# Tuning a nanobody against Galdieria Replication factor A protein 3

The target, Replication factor A protein 3 from Galdieria: MTTVSALPTEKAPFVNGSTIRQYVGKKVFIAGKVISLREGTLLVQTSDQQQLQIFGSRCTVGEGVPILCLVFVSPNGTATEIQTFPAGNNFDLNLYEEVSKFCNGPFASLF

The starting nanobody, numbered sequentially along the chain: DVQLVESGGGLVQPGGSLRLSCAASESSFSNYAWAWYRQGPGEQRELVAVIYRGDVTSPADSVKGRFTISRDNAKNMVYLLMSNLRPEDTAVYYCNRVGSRSWGQGTQVTVSS

The two are predicted to dock like this:
């Protein structure tokens, strides 16, 4: 039996398409705009304009909608969804990108 | 979307301290990262500090060692404890759910001798 959701207290950095590969085997937040969802495979355009496949997704939002997703980073450069959070129409991926760069500068080792 | 009310600003002498508070109307408060920004006269809004899930924090270099971001998940509150304040810290301070276009009115901090 699978429990409902990942515990919210775990550490997770805010990453982008370029920095996610630094976190293989770890849990991270990634934000993006939904490109497609097919058979549980979510394709997003990240805050730094890259594409990322997220497997095992239960996401229900449509194309073009921003999402924030907690994922596990796989060795093969893909990700597996732990939990998707609504980002809403007032979500700005450029503001997210600013924080992701801030997070992955001198503070990356804290995660 | 999220509604934010900042408070705790005021006029303070250099070297002084202030504690800013931000009340957030957010049902998933503990799952998000929260940030403080500031905007000085004639300046662009700049990131001051971020608190991430699991209470990891990252202050900007300009405030490291002087400002501490924190939060209370039970009360949906974000805080900024400012110490050793300098005139260049004079700004309107805004809290933000990371990535949100929703901003509060901010709270004015003025550091003047």
């Amino acid at each position: 039996m699978t429990t409902v959701s990942a515990l919210p207290t775990e550490k997770a950095p805010f990453v982008n398409g370029s920095t996610i590969r630094q976190y293989v085997g770890k849990k991270v937040f990634i934000a993006g705009k939904v490109i497609s969802l097919r058979e549980g495979t979510l394709l997003v355009q990240t805050s730094d304009q890259q594409q990322l496949q997220i497997f095992g997704s239960r996401c229900t939002v449509g194309e073009g909608v921003p999402i924030l997703c907690l994922v596990f980073v796989s060795p093969n450069g893909t990700a597996t969804e732990i939990q998707t959070f609504p980002a809403g129409n007032n979500f700005d991926l450029n503001l997210y990108e600013e924080v992701s760069k801030f997070c992955n500068g001198p503070f990356a080792s804290l995660f | 979307d999220v509604q934010l009310v900042e408070s705790g600003g005021g006029l303070v002498q250099p070297g002084g301290s202030l504690r800013l508070s931000c009340a957030a109307s957010e049902s998933s408060f503990s799952n998000y990262a929260w940030a403080w920004y500031r905007q000085g006269p004639g300046e662009q809004r700049e990131l001051v500090a971020v608190i991430y899930r699991g209470d990891v924090t990252s202050p900007a270099d300009s405030v490291k060692g002087r400002f501490t971001i924190s939060r209370d998940n039970a009360k949906n509150m974000v805080y900024l404890l400012m110490s050793n304040l300098r005139p260049e810290d004079t700004a309107v301070y805004y809290c933000n759910r990371v990535g949100s276009r929703s901003w509060g009115q901010g709270t004015q901090v003025t550091v003047s001798s």

Every structure and binding outcome here is a computer prediction, with nothing measured in the lab.

1. Should I prioritize R to Y at position 53, R to I at 97 and R to T at 101? Yes, predicted binding rises, and this mutant becomes the current lead. In CDR2, Y53 gives up arginine's hydrogen bonds to the backbone of target L7 and P8 but adds target F14 to its packing against P8 and F29, a plausible fit for a ring. In CDR3, I97 loses contact, while T101 keeps the backbone bond to target N90 but drops the salt bridge to D92. No single substitution can claim the gain.

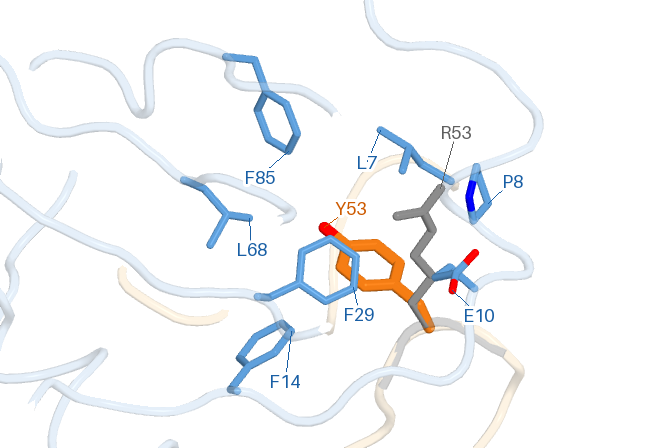
R to Y at position 53 near target P8, F14 and F29, with the old side chain gray, the new one orange and target residues blue. Only one of the repeated predictions is pictured each time, with dashes for its possible hydrogen bonds; only those that persist from model to model count as bonds in the text.

2. True or false: S to L at position 30, Y to F at 52, S to L at 58 and V to I at 98 barely affect binding. False; modelled binding deteriorates sharply. F52 and I98 keep their target partners, L58 adds target F111, and L30 in CDR1 makes no lasting contact. Binder V50 and P59 lose their packing on target V99 and F107, so extra bulk may be nudging neighbors away.

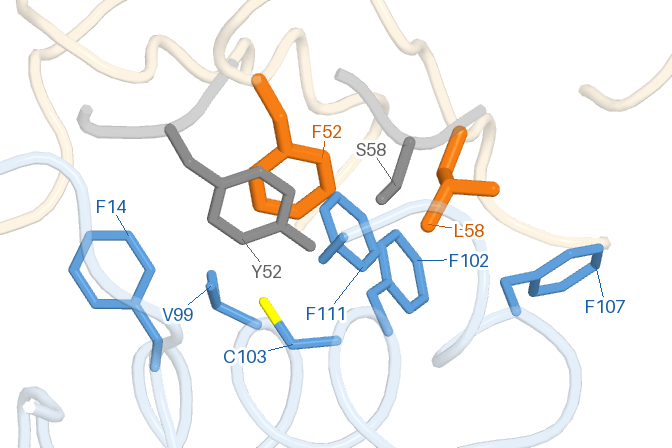
Y to F at position 52 and S to L at 58, with target F14, F102, F107 and F111.

3. Is the mutant with G to L at position 54, P to L at 59, G to P at 99 and S to T at 100 worth pursuing? No, it is predicted to bind much worse. L54 reaches target E10, and P99 meets target F91 and Y96, while T100 stays marginal. But L59 loosens from target F107, and binder Y53 and V98 both leave target F14. The new contacts apparently cannot repay that lost hydrophobic packing.

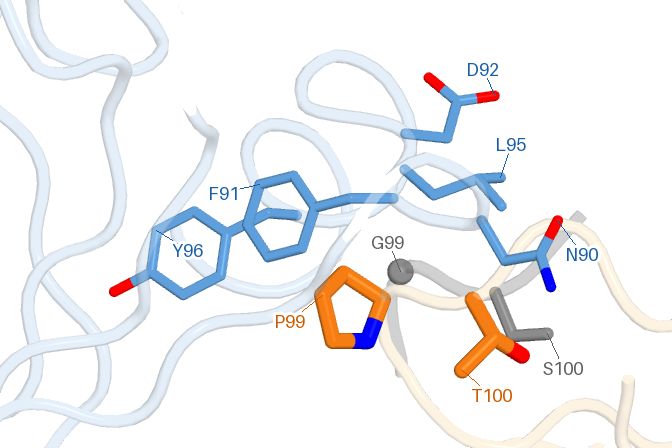
G to P at position 99 and S to T at 100, with target N90, F91, D92 and Y96.

4. Should I prioritize A to L at position 33, Y to M at 53, S to G at 58 and P to R at 59? No, computed binding falls steeply, and no reliable binding pose emerges. In the current lead, binder A33 and Y53 touch target F14, while S58 and P59 touch target F107. Both aromatic patches are disturbed at once, so the cause stays open.

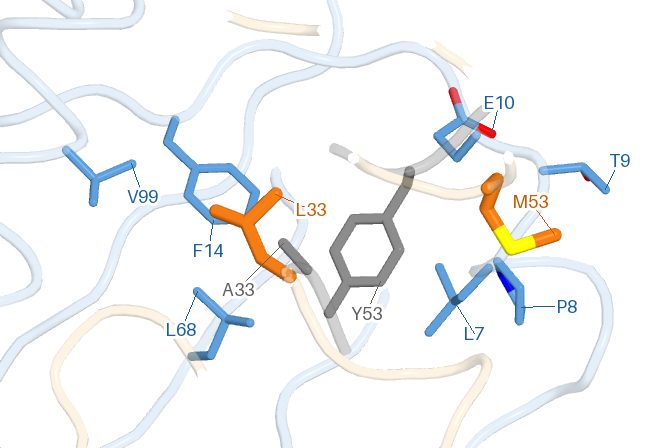
Y to M at position 53 and A to L at 33, overlaid on the lead's pose near target P8 and F14.

5. True or false: S to D at position 30, G to L at 54, S to G at 58 and G to V at 99 leave binding about the same. False; the prediction is far worse, with no trustworthy placement of the binder. Binder G54 and G99 lie close to the target, the latter bonded to the backbone of target D92. Side chains here could restrict the loops, though that is only a guess.

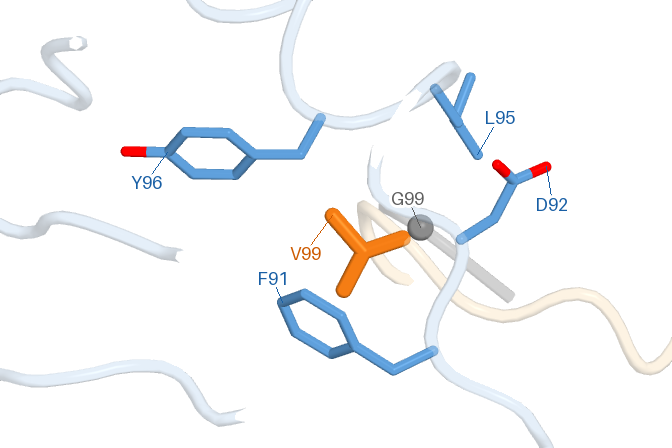
G to V at position 99, with target F91, D92, L95 and Y96.

6. Is the mutant with V to I at position 56, S to G at 58 and S to F at 102 worth making? No, its expected binding is weaker. The binder shifts, I56 loses valine's hold on target K11, L110 and F111, and G58 only grazes target F102. In CDR3, the new phenylalanine rests on target N90 but lacks the hydroxyl that let serine hydrogen bond to it.

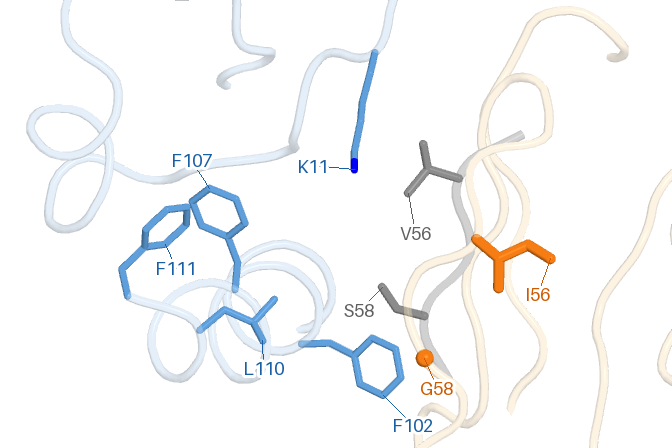
V to I at position 56 and S to G at 58, with target K11, F102, L110 and F111.

7. Should I prioritize P to L at position 59, V to I at 98 and S to F at 100? No, predicted binding drops a long way. The larger CDR3 residues find new partners, target Y96 for I98 and target F91 for F100. However, the pose moves, L59 leaves target F107, and binder V56 leaves target K11 and F111. CDR3 seems to gain at CDR2's expense.

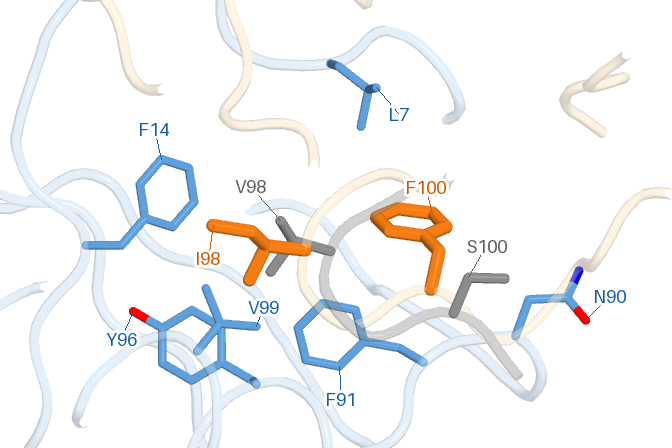
V to I at position 98 and S to F at 100, with target F14, F91, Y96 and V99.

8. True or false: Y to L at position 52, Y to S at 53, G to Q at 54 and V to L at 56 make little difference. False; binding in the model deteriorates badly. L52 no longer reaches target C103, S53 abandons target F14 and F29, Q54 only brushes target P8, and L56 loses target K11. Replacing both CDR2 rings with smaller side chains probably leaves this surface underfilled.

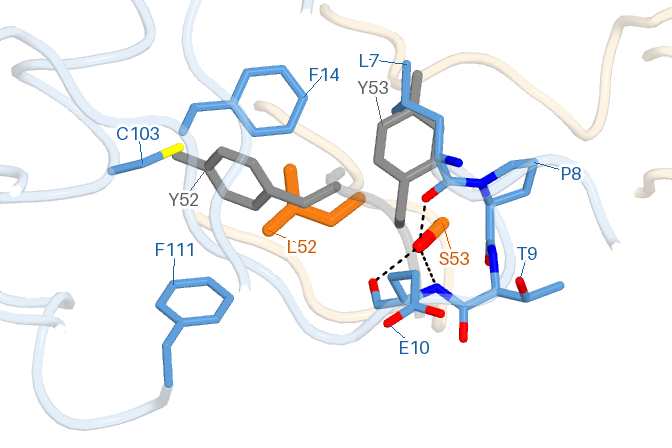
Y to S at position 53 and Y to L at 52, with target P8, F14, C103 and F111.

9. Is the mutant with Y to S at position 53, S to D at 100 and S to D at 102 worth pursuing? No, it is expected to bind far worse, and its pose is unresolved. Serine again removes the ring that covers target F14 and F29. The aspartates also add negative charge to a loop that runs beside target D92, so repulsion may contribute.

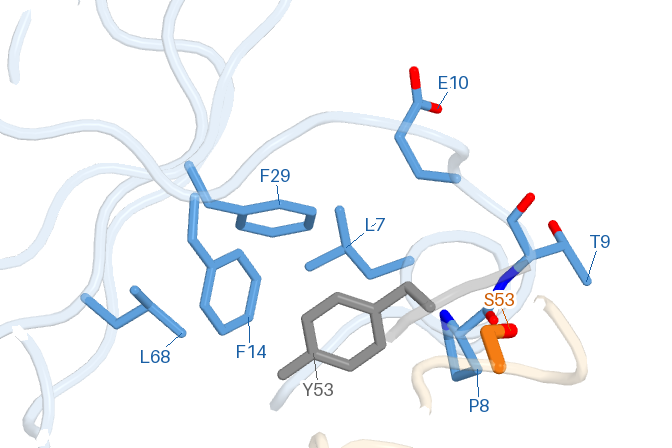
Y to S at position 53, overlaid on the lead's pose near target P8, F14 and F29.

10. Should I prioritize Y to L at position 53, P to I at 59, S to G at 100 and T to L at 101? No, computed binding falls heavily, leaving no dependable structure. Leucine lacks the flat face that binder Y53 offers target F14 and F29, and the hydroxyl that binder T101 can offer target N90. Either loss could matter, as could the other substitutions.

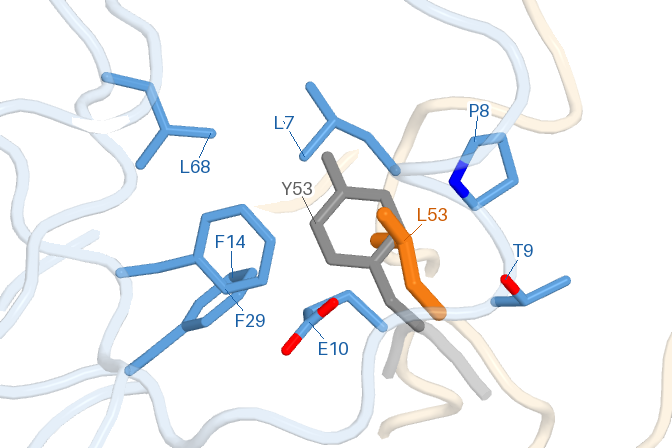
Y to L at position 53, overlaid on the lead's pose near target P8, F14 and F29.

11. True or false: G to T at position 54, G to I at 99 and T to N at 101 hardly change binding. False; predicted binding weakens, and the nanobody settles differently. I99 trades the backbone bond with target D92 for packing on target P8, F14 and L68. N101 moves from target N90 to A87 and F91, and T54 skims target L110 and F111. Binder Y53 loses target P8 and F29, so isoleucine may be competing for its patch.

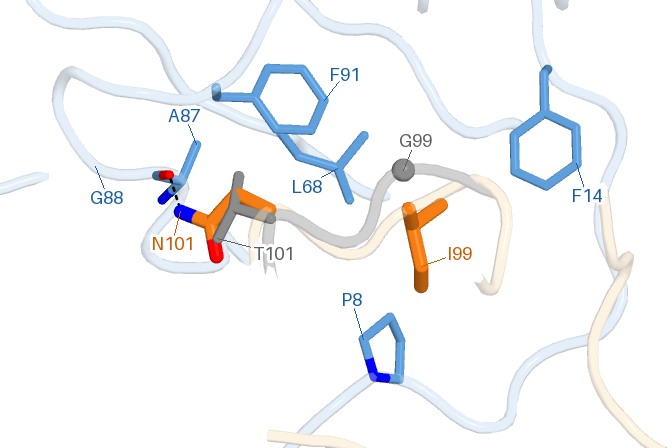
G to I at position 99 and T to N at 101, with the old binder overlaid on the new pose near target P8, F14, L68 and A87.

12. Is the mutant with Y to F at position 53, T to S at 57, S to T at 58 and G to D at 99 worth making? No, its modelled binding is much poorer, with no credible pose. The CDR2 substitutions are chemically mild, whereas D99 puts an acid where glycine bonds to acidic target D92. That makes it the natural suspect, although it is not tested alone.

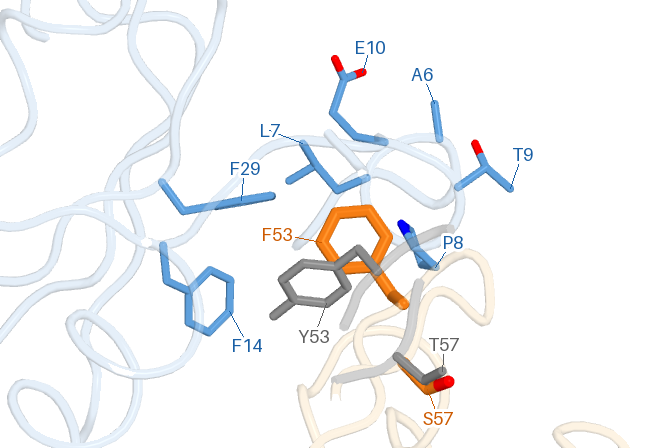
Y to F at position 53 and T to S at 57, overlaid on the lead's pose near target L7, P8, F14 and F29.

13. Should I prioritize G to P at position 54, S to R at 58 and S to N at 100? No, expected binding falls. P54 picks up target K11, and N100 stays peripheral. R58 keeps target F102 but loses F107, and a long charged side chain may sit poorly among those rings. Binder Y52 also slides from target C103 and F111 toward A12 and P13, while binder Y53 loses target F14.

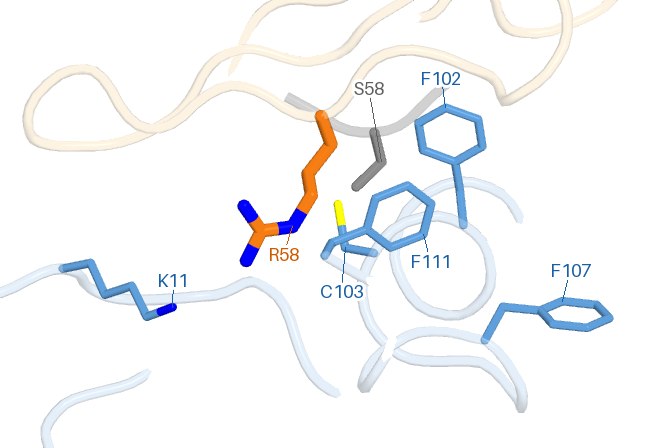
S to R at position 58, with target F102, C103, F107 and F111.

14. True or false: Y to V at position 52, T to I at 57 and T to V at 101 have little effect on binding. False; the predicted loss is large. V52 retains target F14 but appears too short for target C103 and F111, and I57 finds no stable partner. V101 keeps the backbone pairing with target N90 but cannot make threonine's side-chain hydrogen bond.

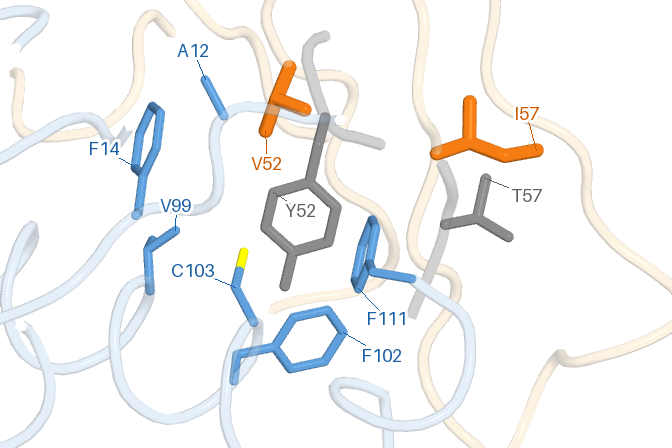
Y to V at position 52 and T to I at 57, with target F14, C103 and F111.

15. Is the mutant with T to W at position 57, P to T at 59 and G to I at 99 worth pursuing? No, it binds worse in the model. W57 and T59 make only glancing contact with target F107 and F102. As in mutant 11, the binder shifts and I99 leaves target D92 for P8, F14 and L68. The repeat suggests that isoleucine drives this rearrangement.

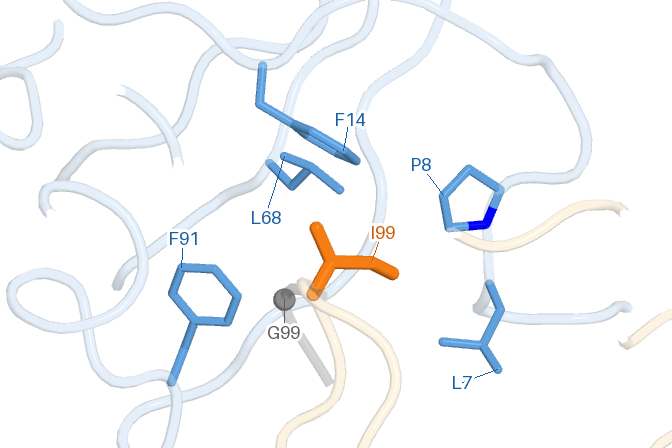
G to I at position 99, with the old binder overlaid on the new pose near target P8, F14 and L68.

16. Should I prioritize Y to F at position 52, S to A at 58 and S to P at 102? No, computed binding declines. F52 keeps tyrosine's partners and adds target V99, A58 still meets target F102 and F107, and P102 exchanges a hydrogen bond to target N90 for packing. Each substitution removes a hydroxyl, but beyond that lost bond the contacts explain little.

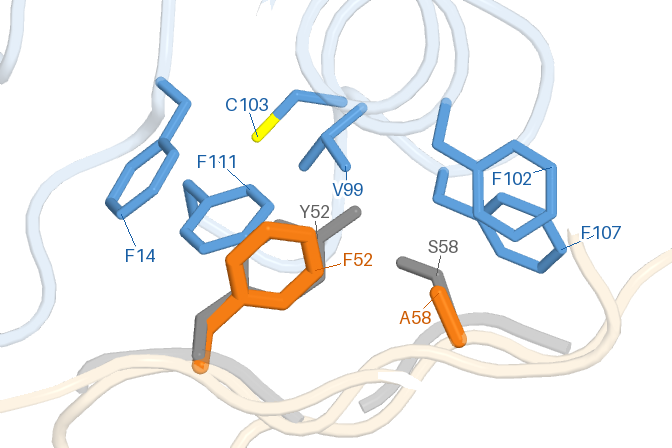
Y to F at position 52 and S to A at 58, with target F14, V99, F102 and F107.

17. True or false: S to V at position 30, Y to R at 52, Y to F at 53 and P to F at 59 leave binding nearly unchanged. False; predicted binding improves, and this mutant becomes the current lead. V30 packs against target P8, which serine only brushed. R52 hydrogen bonds to the backbone of target A12 and lies along P13, F14 and C103, putting both its polar tip and its long stem to use. F53 covers target L7, F14 and F29. F59 only skims target F102, and packing on target F107 is lost, so that contact appears dispensable. The substitutions share the credit.

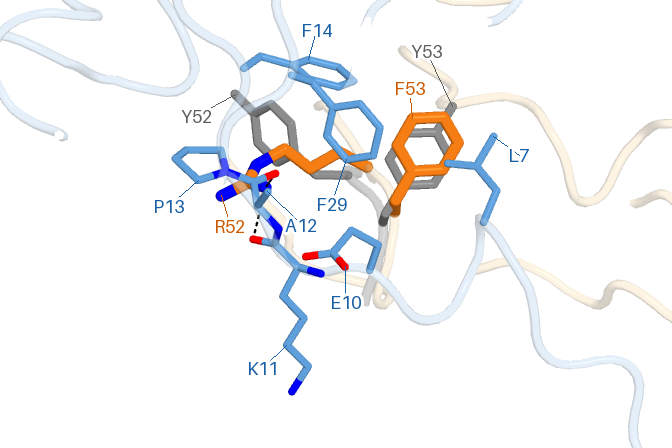
Y to F at position 53 and Y to R at 52, with target L7, A12, P13, F14 and F29.

Mutant 17, which also carries I97 and T101 from mutant 1, is the best design overall. It has a confidently modelled interface and is predicted to bind far better than the starting nanobody.

Its sequence: DVQLVESGGGLVQPGGSLRLSCAASESSFVNYAWAWYRQGPGEQRELVAVIRFGDVTSFADSVKGRFTISRDNAKNMVYLLMSNLRPEDTAVYYCNIVGSTSWGQGTQVTVSS

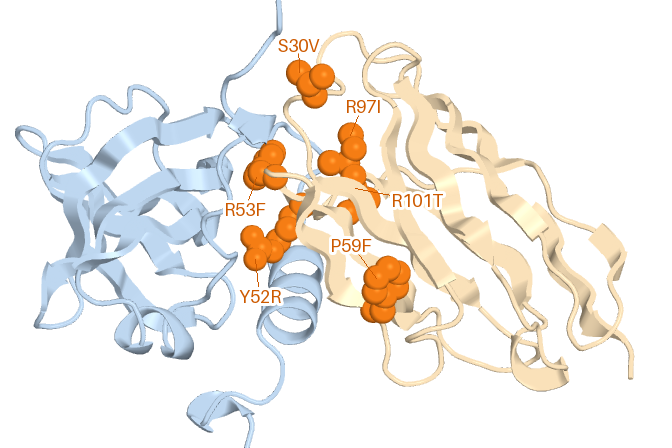
The final complex, with the target pale blue, the binder pale orange and side chains that differ from the start as orange spheres.

So what does this target want? The predictions favor hydrophobic cover around target F14, supplied by binder A33, V98 and an aromatic ring at position 53, with V30 on nearby target P8. At binder position 52 they favor a side chain long enough to span target F14 and C103, and the best design uses an arginine that also bonds to the backbone. Binder L47, V50, a small S58 and A60 cover the target helix around F102, and framework W103 meets target L95.

The polar contacts favor glycine at binder positions 54 and 99, pairing with the backbone of target P8 and D92, and the hydroxyl-bearing T101 and S102 beside target N90. The predictions argue against replacing those glycines, shrinking positions 52 and 53, enlarging position 58 or adding acids to CDR3 near target D92. Because every mutant combines substitutions, these preferences are inferences from patterns across the designs.